The nanobody covers a mostly helical surface of a bacterial uroporphyrin-III C-methyltransferase, along with the neighbouring N-terminal strand and C-terminal loop. Alanines and leucines lie there among arginines and glutamates.

Target: MALRVKRVYEEPGEDDGYRVLVDRVWPRGLSRERARLSEWRKELAPSGELRKWFGHRPERWEEFKERYRRELEESGGLEGLRELARRAERENVTLLFGAKDAEHNNARALAEFAAGGEP

Starting nanobody: QVQLVESGGALVQPGGSLRLSCAASGFTFSNSNMRWYRQAPGKEREWVAGIIYALRSISYEDSVKGRFTISRDDARNTVYLQMNSLKPEDTAVYYCAKGALRGGILSPDYWGQGTQVTVSS

The two are predicted to dock like this:
């Protein structure tokens, strides 16, 4: 079983398993029926301030991840990530995000936090 | 290259105990997620226990909770599975596995050769 990352606008697939949106704001132009979410976990999203500061700037990616992890530790949100990672041991879990950059987004950051220092 | 070598499998009586070891090399062990799986004859490989290092999380499959303990020794690059109160249904080949994040997928990516555990009445 795996912890997966996928853009929420991509077509839902059978291999997605438990589908979790990790954005603070609902994706524009997407109905709830089409999203087929299992859960919407706003508390796993970065703060509005951190997201605005990041501004889709890849050069800020490492600092974004450091600040995002701290926000989760301070808010208790990291326990929510632990829960999803434990679930991913037994069934597929897909973290969904709205941003266009597939390599530098909140869902990717969450997966990296769960992966640790893995290559 | 990543290598995982399991050992410690044996034939034991029901109620017995066994400690499995997995010696790891070819990667930075101290911050790696490590897992144990098992595969009984004619069945799919199933997850048993795991350590998610970055989240400080240890978890177990329901049927082994309270009987099995996963642990690690970073000085020896070794992960262990202590198995107590063994039952015939625990009979399987046991594998250790290392996860990897590839293309936004965190999943088991490297496997050992396995070690046979047989629990026979």
């Amino acid at each position: 079983m795996a912890l997966r990352v996928k853009r929420v606008y991509e077509e839902p697939g059978e291999d997605d398993g438990y589908r979790v949106l990790v954005d603070r704001v609902w994706p524009r132009g997407l109905s709830r029926e089409r999203a087929r979410l299992s859960e919407w976990r706003k508390e796993l999203a970065p703060s509005g301030e951190l997201r605005k500061w990041f501004g889709h700037r890849p050069e800020r990616w490492e600092e974004f991840k450091e600040r995002y992890r701290r926000e989760l530790e301070e808010s208790g949100g990291l326990e929510g990530l632990r829960e999803l990672a434990r679930r991913a041991e037994r069934e597929n879990v897909t973290l969904l995000f709205g941003a266009k950059d597939a390599e530098h987004n909140n869902a990717r950051a969450l997966a990296e936090f769960a992966a640790g220092g893995e290559p | 290259q990543v290598q995982l070598v399991e050992s410690g499998g044996a034939l034991v009586q029901p109620g017995g105990s066994l400690r499995l070891s997995c010696a790891a090399s070819g990667f930075t062990f101290s911050n790696s997620n490590m897992r144990w799986y098992r595969q009984a004859p004619g069945k799919e490989r199933e997850w048993v226990a795991g350590i998610i290092y970055a989240l400080r999380s240890i978890s177990y499959e329901d049927s082994v909770k309270g009987r099995f303990t996963i642990s690690r020794d970073d000085a020896r690059n070794t992960v262990y599975l202590q198995m107590n109160s063994l039952k015939p249904e625990d009979t399987a080949v046991y594998y250790c596995a290392k996860g990897a994040l590839r293309g936004g997928i965190l999943s088991p990516d490297y496997w050992g050769q396995g070690t046979q555990v047989t629990v026979s009445s």

All structures and outcomes here are computed by comparing predicted interfaces, and none is measured. Numbering runs sequentially along each chain, without an antibody scheme. Each design mutates the parent, meaning the best nanobody so far.

## Design 1: S57V

Ser57 in CDR2 only grazes target Arg86. Bottom line on S57V: greatly improved predicted binding, so this becomes the parent. Val57 rests against target Arg82 and Arg86, probably because a small nonpolar side chain suits the hydrocarbon stems of these helical arginines.

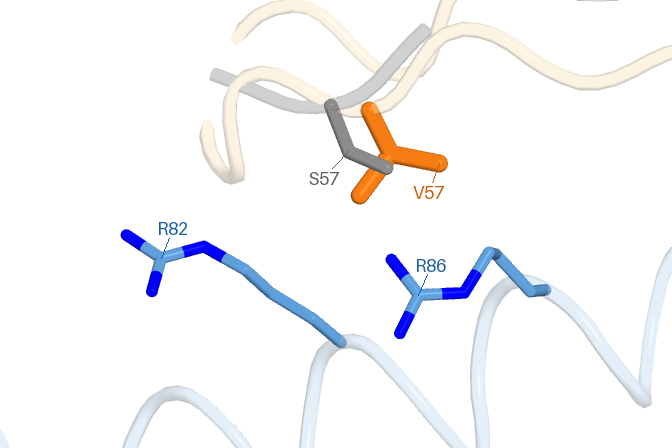
S57V beside target Arg82 and Arg86, with the old side chain gray, the new one orange and target residues blue. In every panel, a dashed line is a polar contact in that particular model; a bond that most other predictions lack is treated as absent in the text.

## Design 2: A54S and I105L

The backbone of Ala54 in CDR2 hydrogen-bonds to target Arg69, and Ile105 in CDR3 lies against target Arg4. With both mutations, the binder is predicted to bind far less avidly. No reliable pose emerges, so contacts cannot tell us which change is responsible.

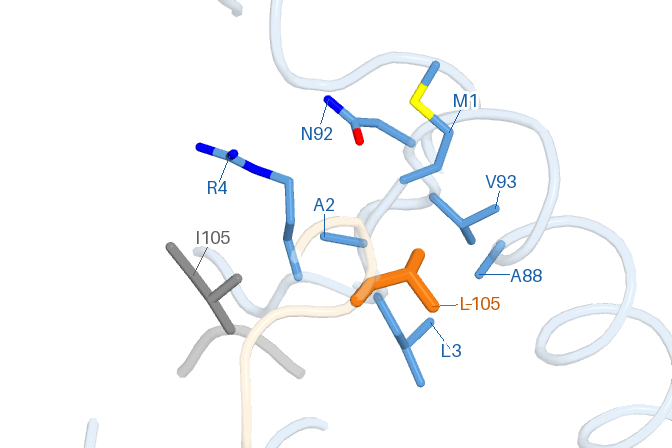
I105L overlaid on the parent's pose, near target Ala2, Leu3 and Arg4.

## Design 3: L101Q and I105V

Leu101 in CDR3 covers target Ala111, Glu112 and Ala115, while Ile105 meets target Arg4. The modelled complex bearing these mutations is looser than the parent's. Gln101 keeps only target Ala115, Val105 just brushes the strand, and binder Asn31 loses its backbone hydrogen bond to target Gly117. Reduced nonpolar contact at either mutated site could explain it.

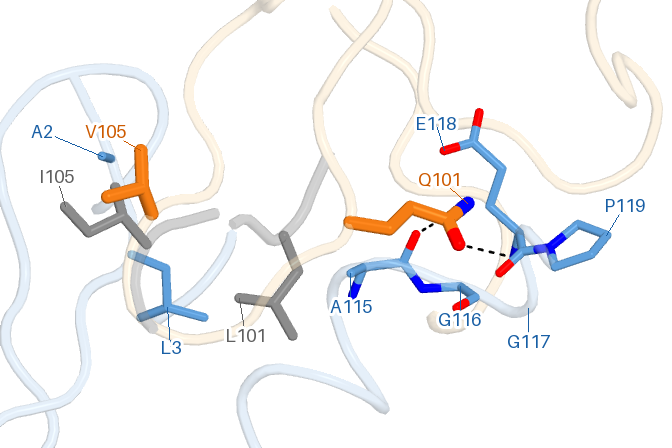
L101Q and I105V with target Ala2, Leu3 and Ala115 through Pro119.

## Design 4: V57I and S59N

Val57 touches target Arg82 and Arg86, and its CDR2 neighbour Ser59 also touches the latter. This variant is expected to bind less strongly. Both replacements keep their partners, but binder framework residue Trp47 loses contact with target Arg90. The extra bulk may shift the fit.

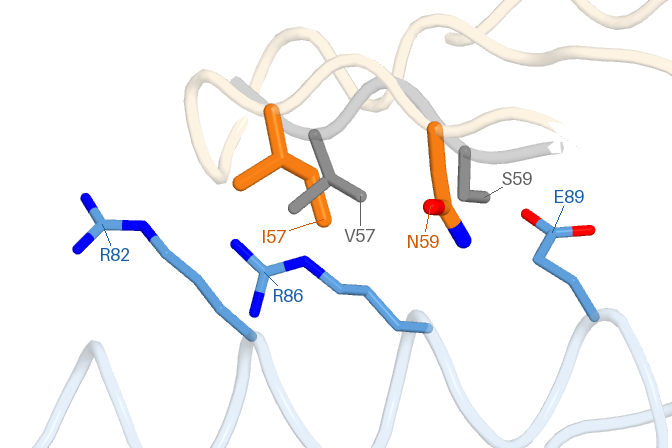
V57I and S59N with target Arg82, Arg86 and Glu89.

## Design 5: R35N and V57D

Arg35 in CDR1 forms a salt bridge with target Glu89, and Val57 sits against target Arg82 and Arg86. Bottom line: much poorer predicted binding, with no dependable pose. Asparagine cannot form a salt bridge and aspartate lacks valine's nonpolar surface, so either could be at fault.

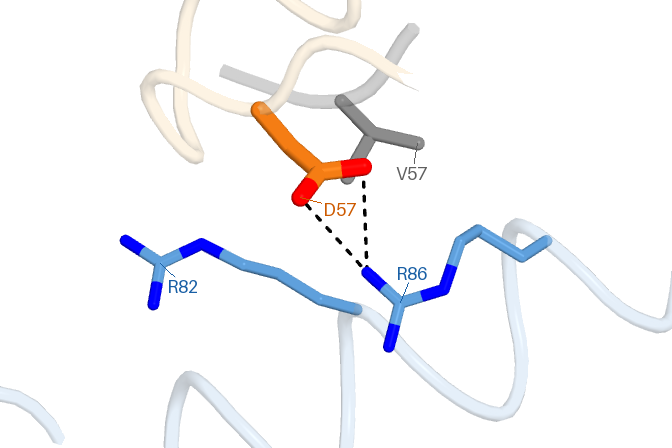
V57D beside target Arg82 and Arg86.

## Design 6: I52D

Ile52 in CDR2 rests on target Ala85. With I52D, the binder is expected to bind much less avidly. Its placement becomes uncertain, plausibly because burying a charge against alanine strips away water without supplying a polar partner.

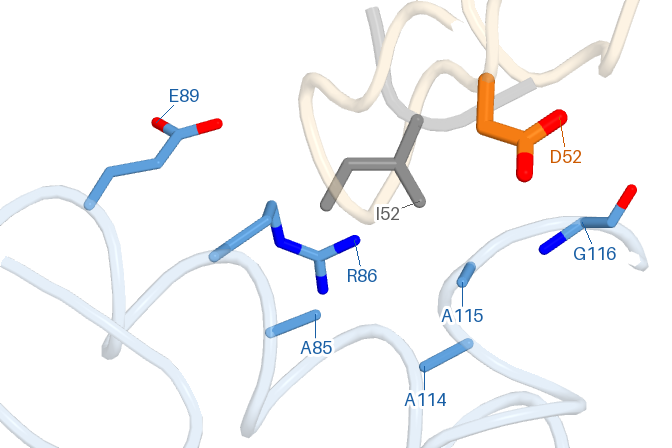
I52D near target Ala85, Glu89 and Ala114.

## Design 7: S59Q and I105Y

Ser59 contacts target Arg86, and Ile105 contacts target Arg4. The complex bearing this pair is predicted to be far looser than the parent's. There is no trustworthy pose to inspect. Both side chains grow, so crowding at either site is possible.

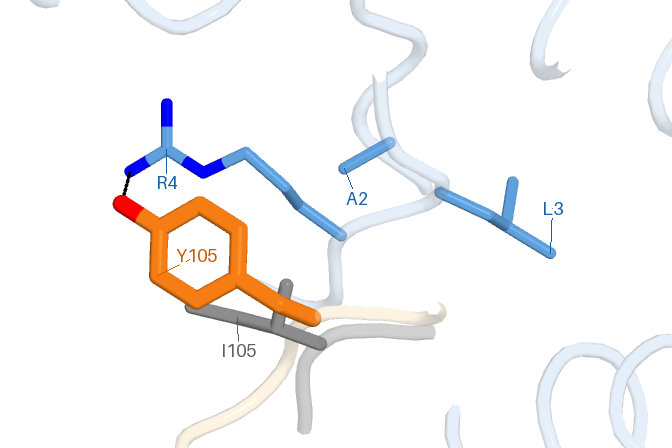
I105Y beside target Ala2, Leu3 and Arg4.

## Design 8: V57Q

Val57 leans on target Arg82 and Arg86. The V57Q variant is predicted to bind far less strongly. Gln57 hydrogen-bonds to target Arg86 but gives up the packing against both arginines, suggesting that compact nonpolar contact is worth more here.

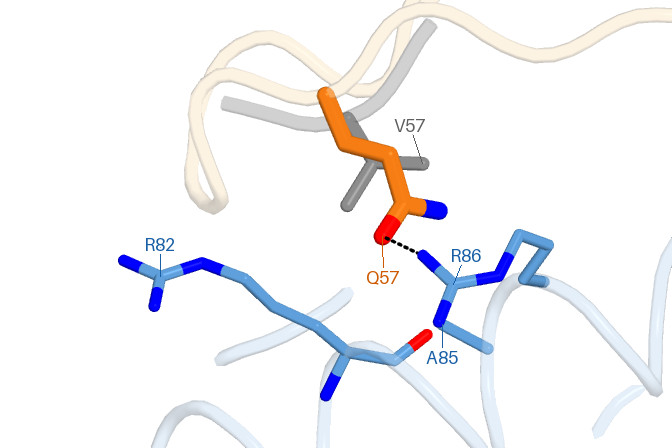
V57Q with target Arg82, Ala85 and Arg86.

## Design 9: S107L

Ser107 in CDR3 sits against target Ala2. Bottom line on S107L: poorer predicted binding. Leu107 hardly meets that alanine, although binder Asp62 gains a salt bridge with target Arg90. The leucine probably finds no pocket to fill.

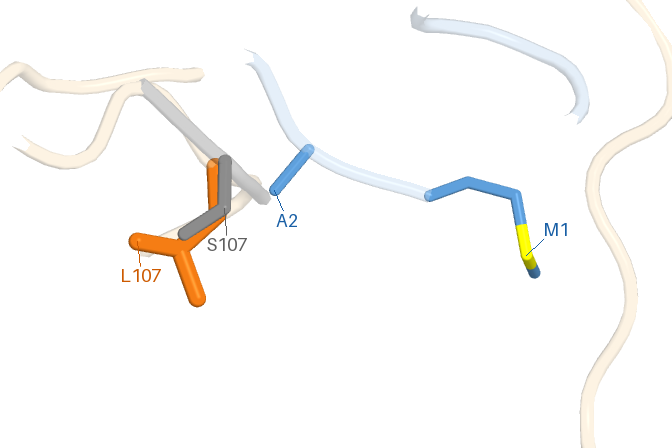
S107L beside target Met1 and Ala2.

## Design 10: S107G

This mutation removes the side chain of Ser107, the residue next to target Ala2. With S107G, the binder is expected to bind about as before. Gly107 only skims target Met1 and Ala2, and binder Asn31 loses its backbone bond to target Gly117. Neither that bond nor the serine side chain seems essential. The parent stays.

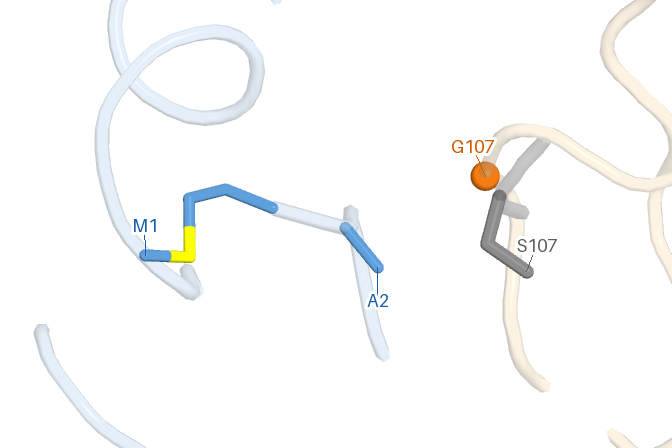
S107G beside target Met1 and Ala2.

## Design 11: G104W

Gly104 in CDR3 makes a backbone-to-backbone hydrogen bond with target Val5. The modelled complex bearing G104W is far looser than the parent's. The pose is unresolved, but a large ring may hinder the loop shape that glycine allows.

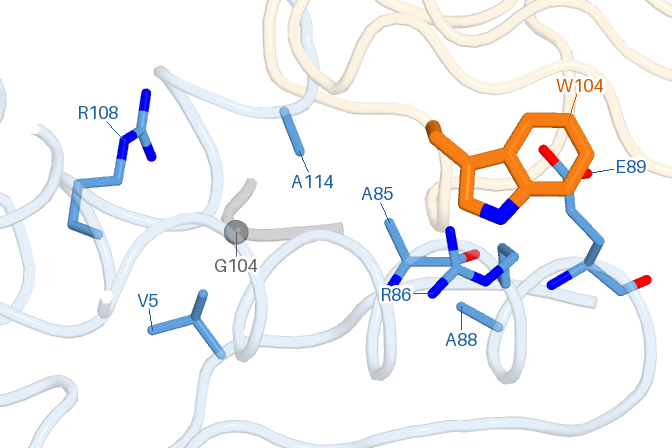
G104W overlaid on the parent's pose, with target residues including Val5, Glu89 and Arg108.

## Design 12: I105P

Ile105 lies along target Arg4. The I105P variant is computed to bind much less strongly. Pro105 contacts target Leu3 and Ala115 instead, and binder Leu101 loses target Ala111 and Glu112, among other shifts. Proline's constrained backbone probably reshapes CDR3.

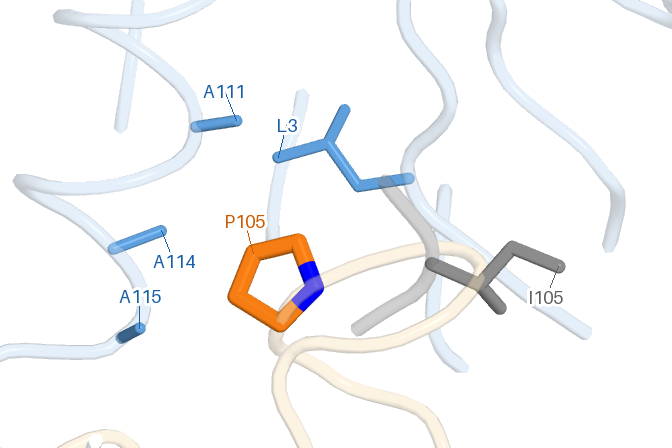
I105P with target Leu3, Ala111, Ala114 and Ala115, the parent overlaid on the new pose.

## Design 13: G104Y

Gly104 pairs with the backbone of target Val5. Bottom line on G104Y: poorer predicted binding. Tyr104 keeps that bond, packs against target Val5 and Ala102, and hydrogen-bonds to target Glu103. These gains do not explain the result, and the cost may lie in losing glycine's backbone freedom.

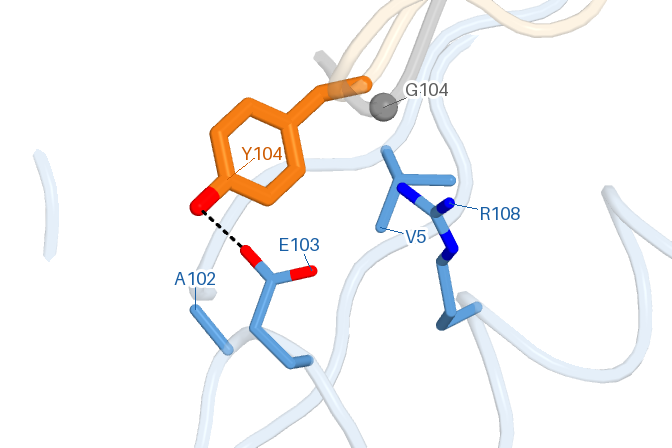
G104Y with target Val5, Ala102, Glu103 and Arg108.

## Design 14: R35K and Y53T

Arg35 pairs with target Glu89, while Tyr53 in CDR2 has no consistent target contact. With both mutations, the binder is predicted to bind more avidly, and it becomes the parent. Lys35 keeps the salt bridge, and Thr53 finds no steady partner either. Binder Asn31 loses its backbone bond, Ser107 loses its packing, and Lys65 approaches the like-charged target Arg90. None of this explains the gain, and neither mutation can be credited alone.

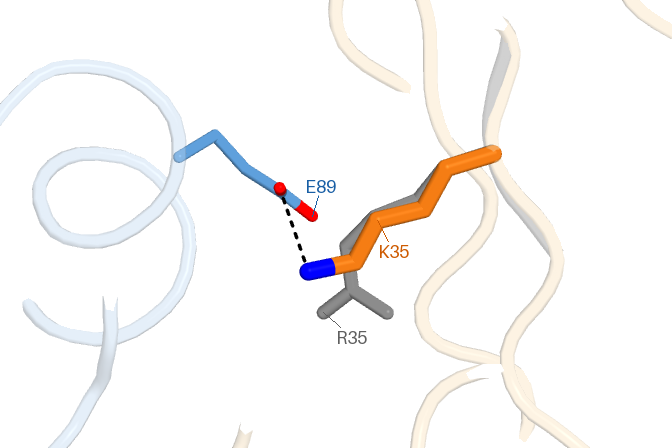
R35K beside target Glu89.

## Design 15: V57A and L106D

Val57 contacts target Arg82 and Arg86. Leu106 in CDR3 pairs with the backbone of target Leu3 and nestles among target Leu3, Ala114 and Ala115. The complex bearing these mutations is predicted to be far looser, with no reliable pose. A charge in that nonpolar patch is a likely cost, though trimming valine may also contribute.

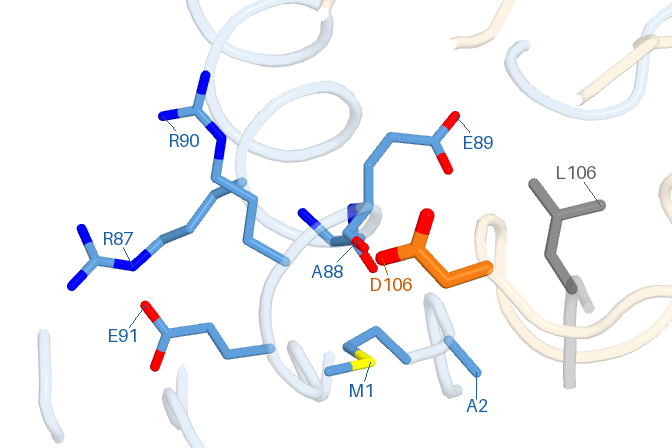
L106D overlaid on the parent's pose, with target Met1, Ala2 and Arg87 through Glu91.

## Design 16: N31S

Asn31 in CDR1 now simply rests against target Gly117. The N31S variant is expected to bind about as strongly, and the parent stays. Ser31 only brushes target Ala115 and Gly116, suggesting that this position contributes little.

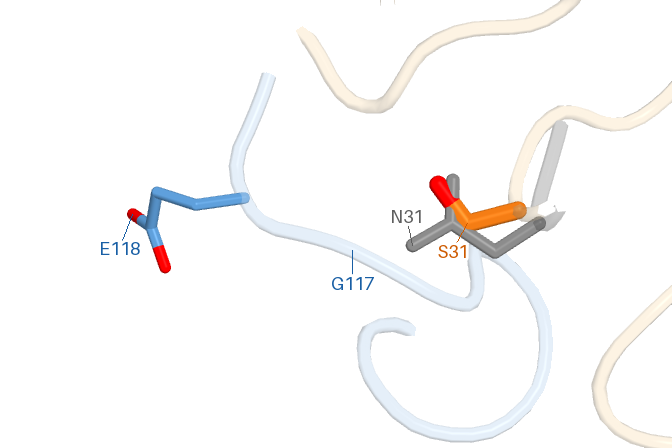
N31S near target Gly117 and Glu118.

## Design 17: N33R and L106I

Asn33 in CDR1 hydrogen-bonds to the backbone of target Ala114, part of the patch that binder Leu106 covers. Bottom line on this pair: much poorer predicted binding. The binder cannot be placed with confidence. Arginine's length or isoleucine's different branching might spoil a close fit.

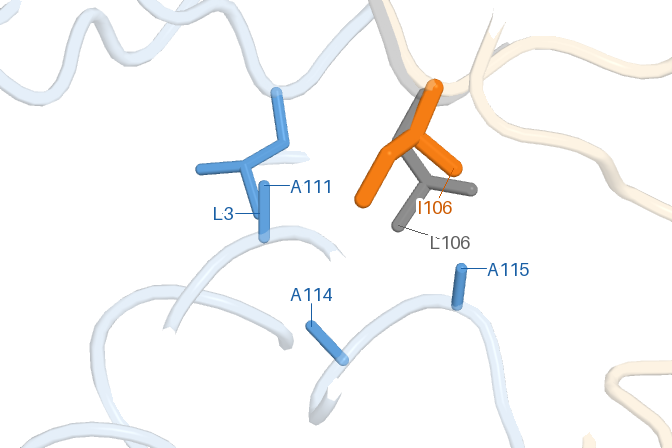
L106I with target Leu3, Ala111, Ala114 and Ala115.

## Design 18: L101W and G104M

In this parent, Leu101 touches target Arg108, Ala111 and Glu112, and Gly104 bonds to target Val5. With both mutations, the binder is predicted to bind far less avidly. Those contacts survive, while Trp101 adds target Ala115 and Pro119 and Met104 packs against target Val5 and Ala102. The contacts leave the drop unexplained, though loop strain is possible.

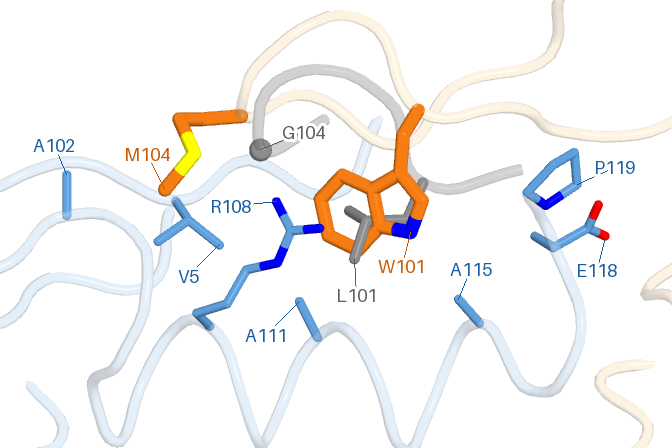
L101W and G104M with target Val5, Ala102, Arg108, Ala111, Ala115 and Pro119.

## What this target wants

The best design carries R35K, Y53T and S57V. Its interface is confidently modelled, and its predicted binding is far better than the starting nanobody's.

Final nanobody: QVQLVESGGALVQPGGSLRLSCAASGFTFSNSNMKWYRQAPGKEREWVAGIITALRVISYEDSVKGRFTISRDDARNTVYLQMNSLKPEDTAVYYCAKGALRGGILSPDYWGQGTQVTVSS

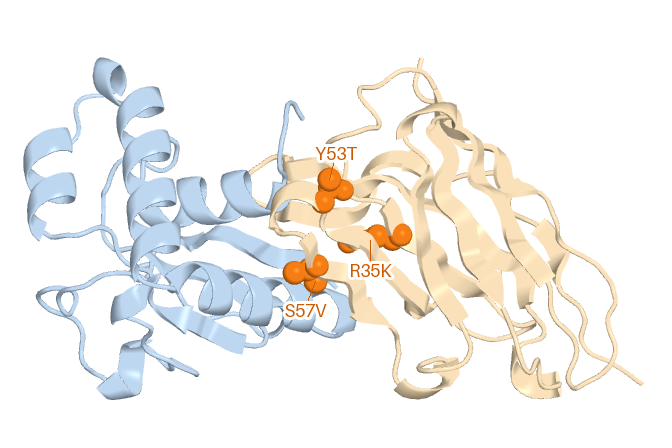
The whole final complex, with the target pale blue, the binder pale orange and side chains that differ from the start as orange spheres.

Against the target's helices, the predictions favor nonpolar CDR2 side chains: Ile52 on target Ala85, Val57 on target Arg82 and Arg86, and Leu55, which is never varied, on target Leu81, Arg82 and Ala114. A positive residue at binder position 35 complements target Glu89, with lysine favored when accompanied by Thr53.

Along the target's strand, they favor backbone pairing through binder Gly104 and Leu106, with Ile105 between them and Leu101 on the nearby helix. Binder positions 31 and 107 appear to tolerate smaller residues.

The changes to avoid are a negative charge at binder position 52, a polar side chain at 57, bulk at 104 or 107, and proline at 105. Extra contacts alone are a poor guide here, since several designs gain them and are still predicted to bind less well.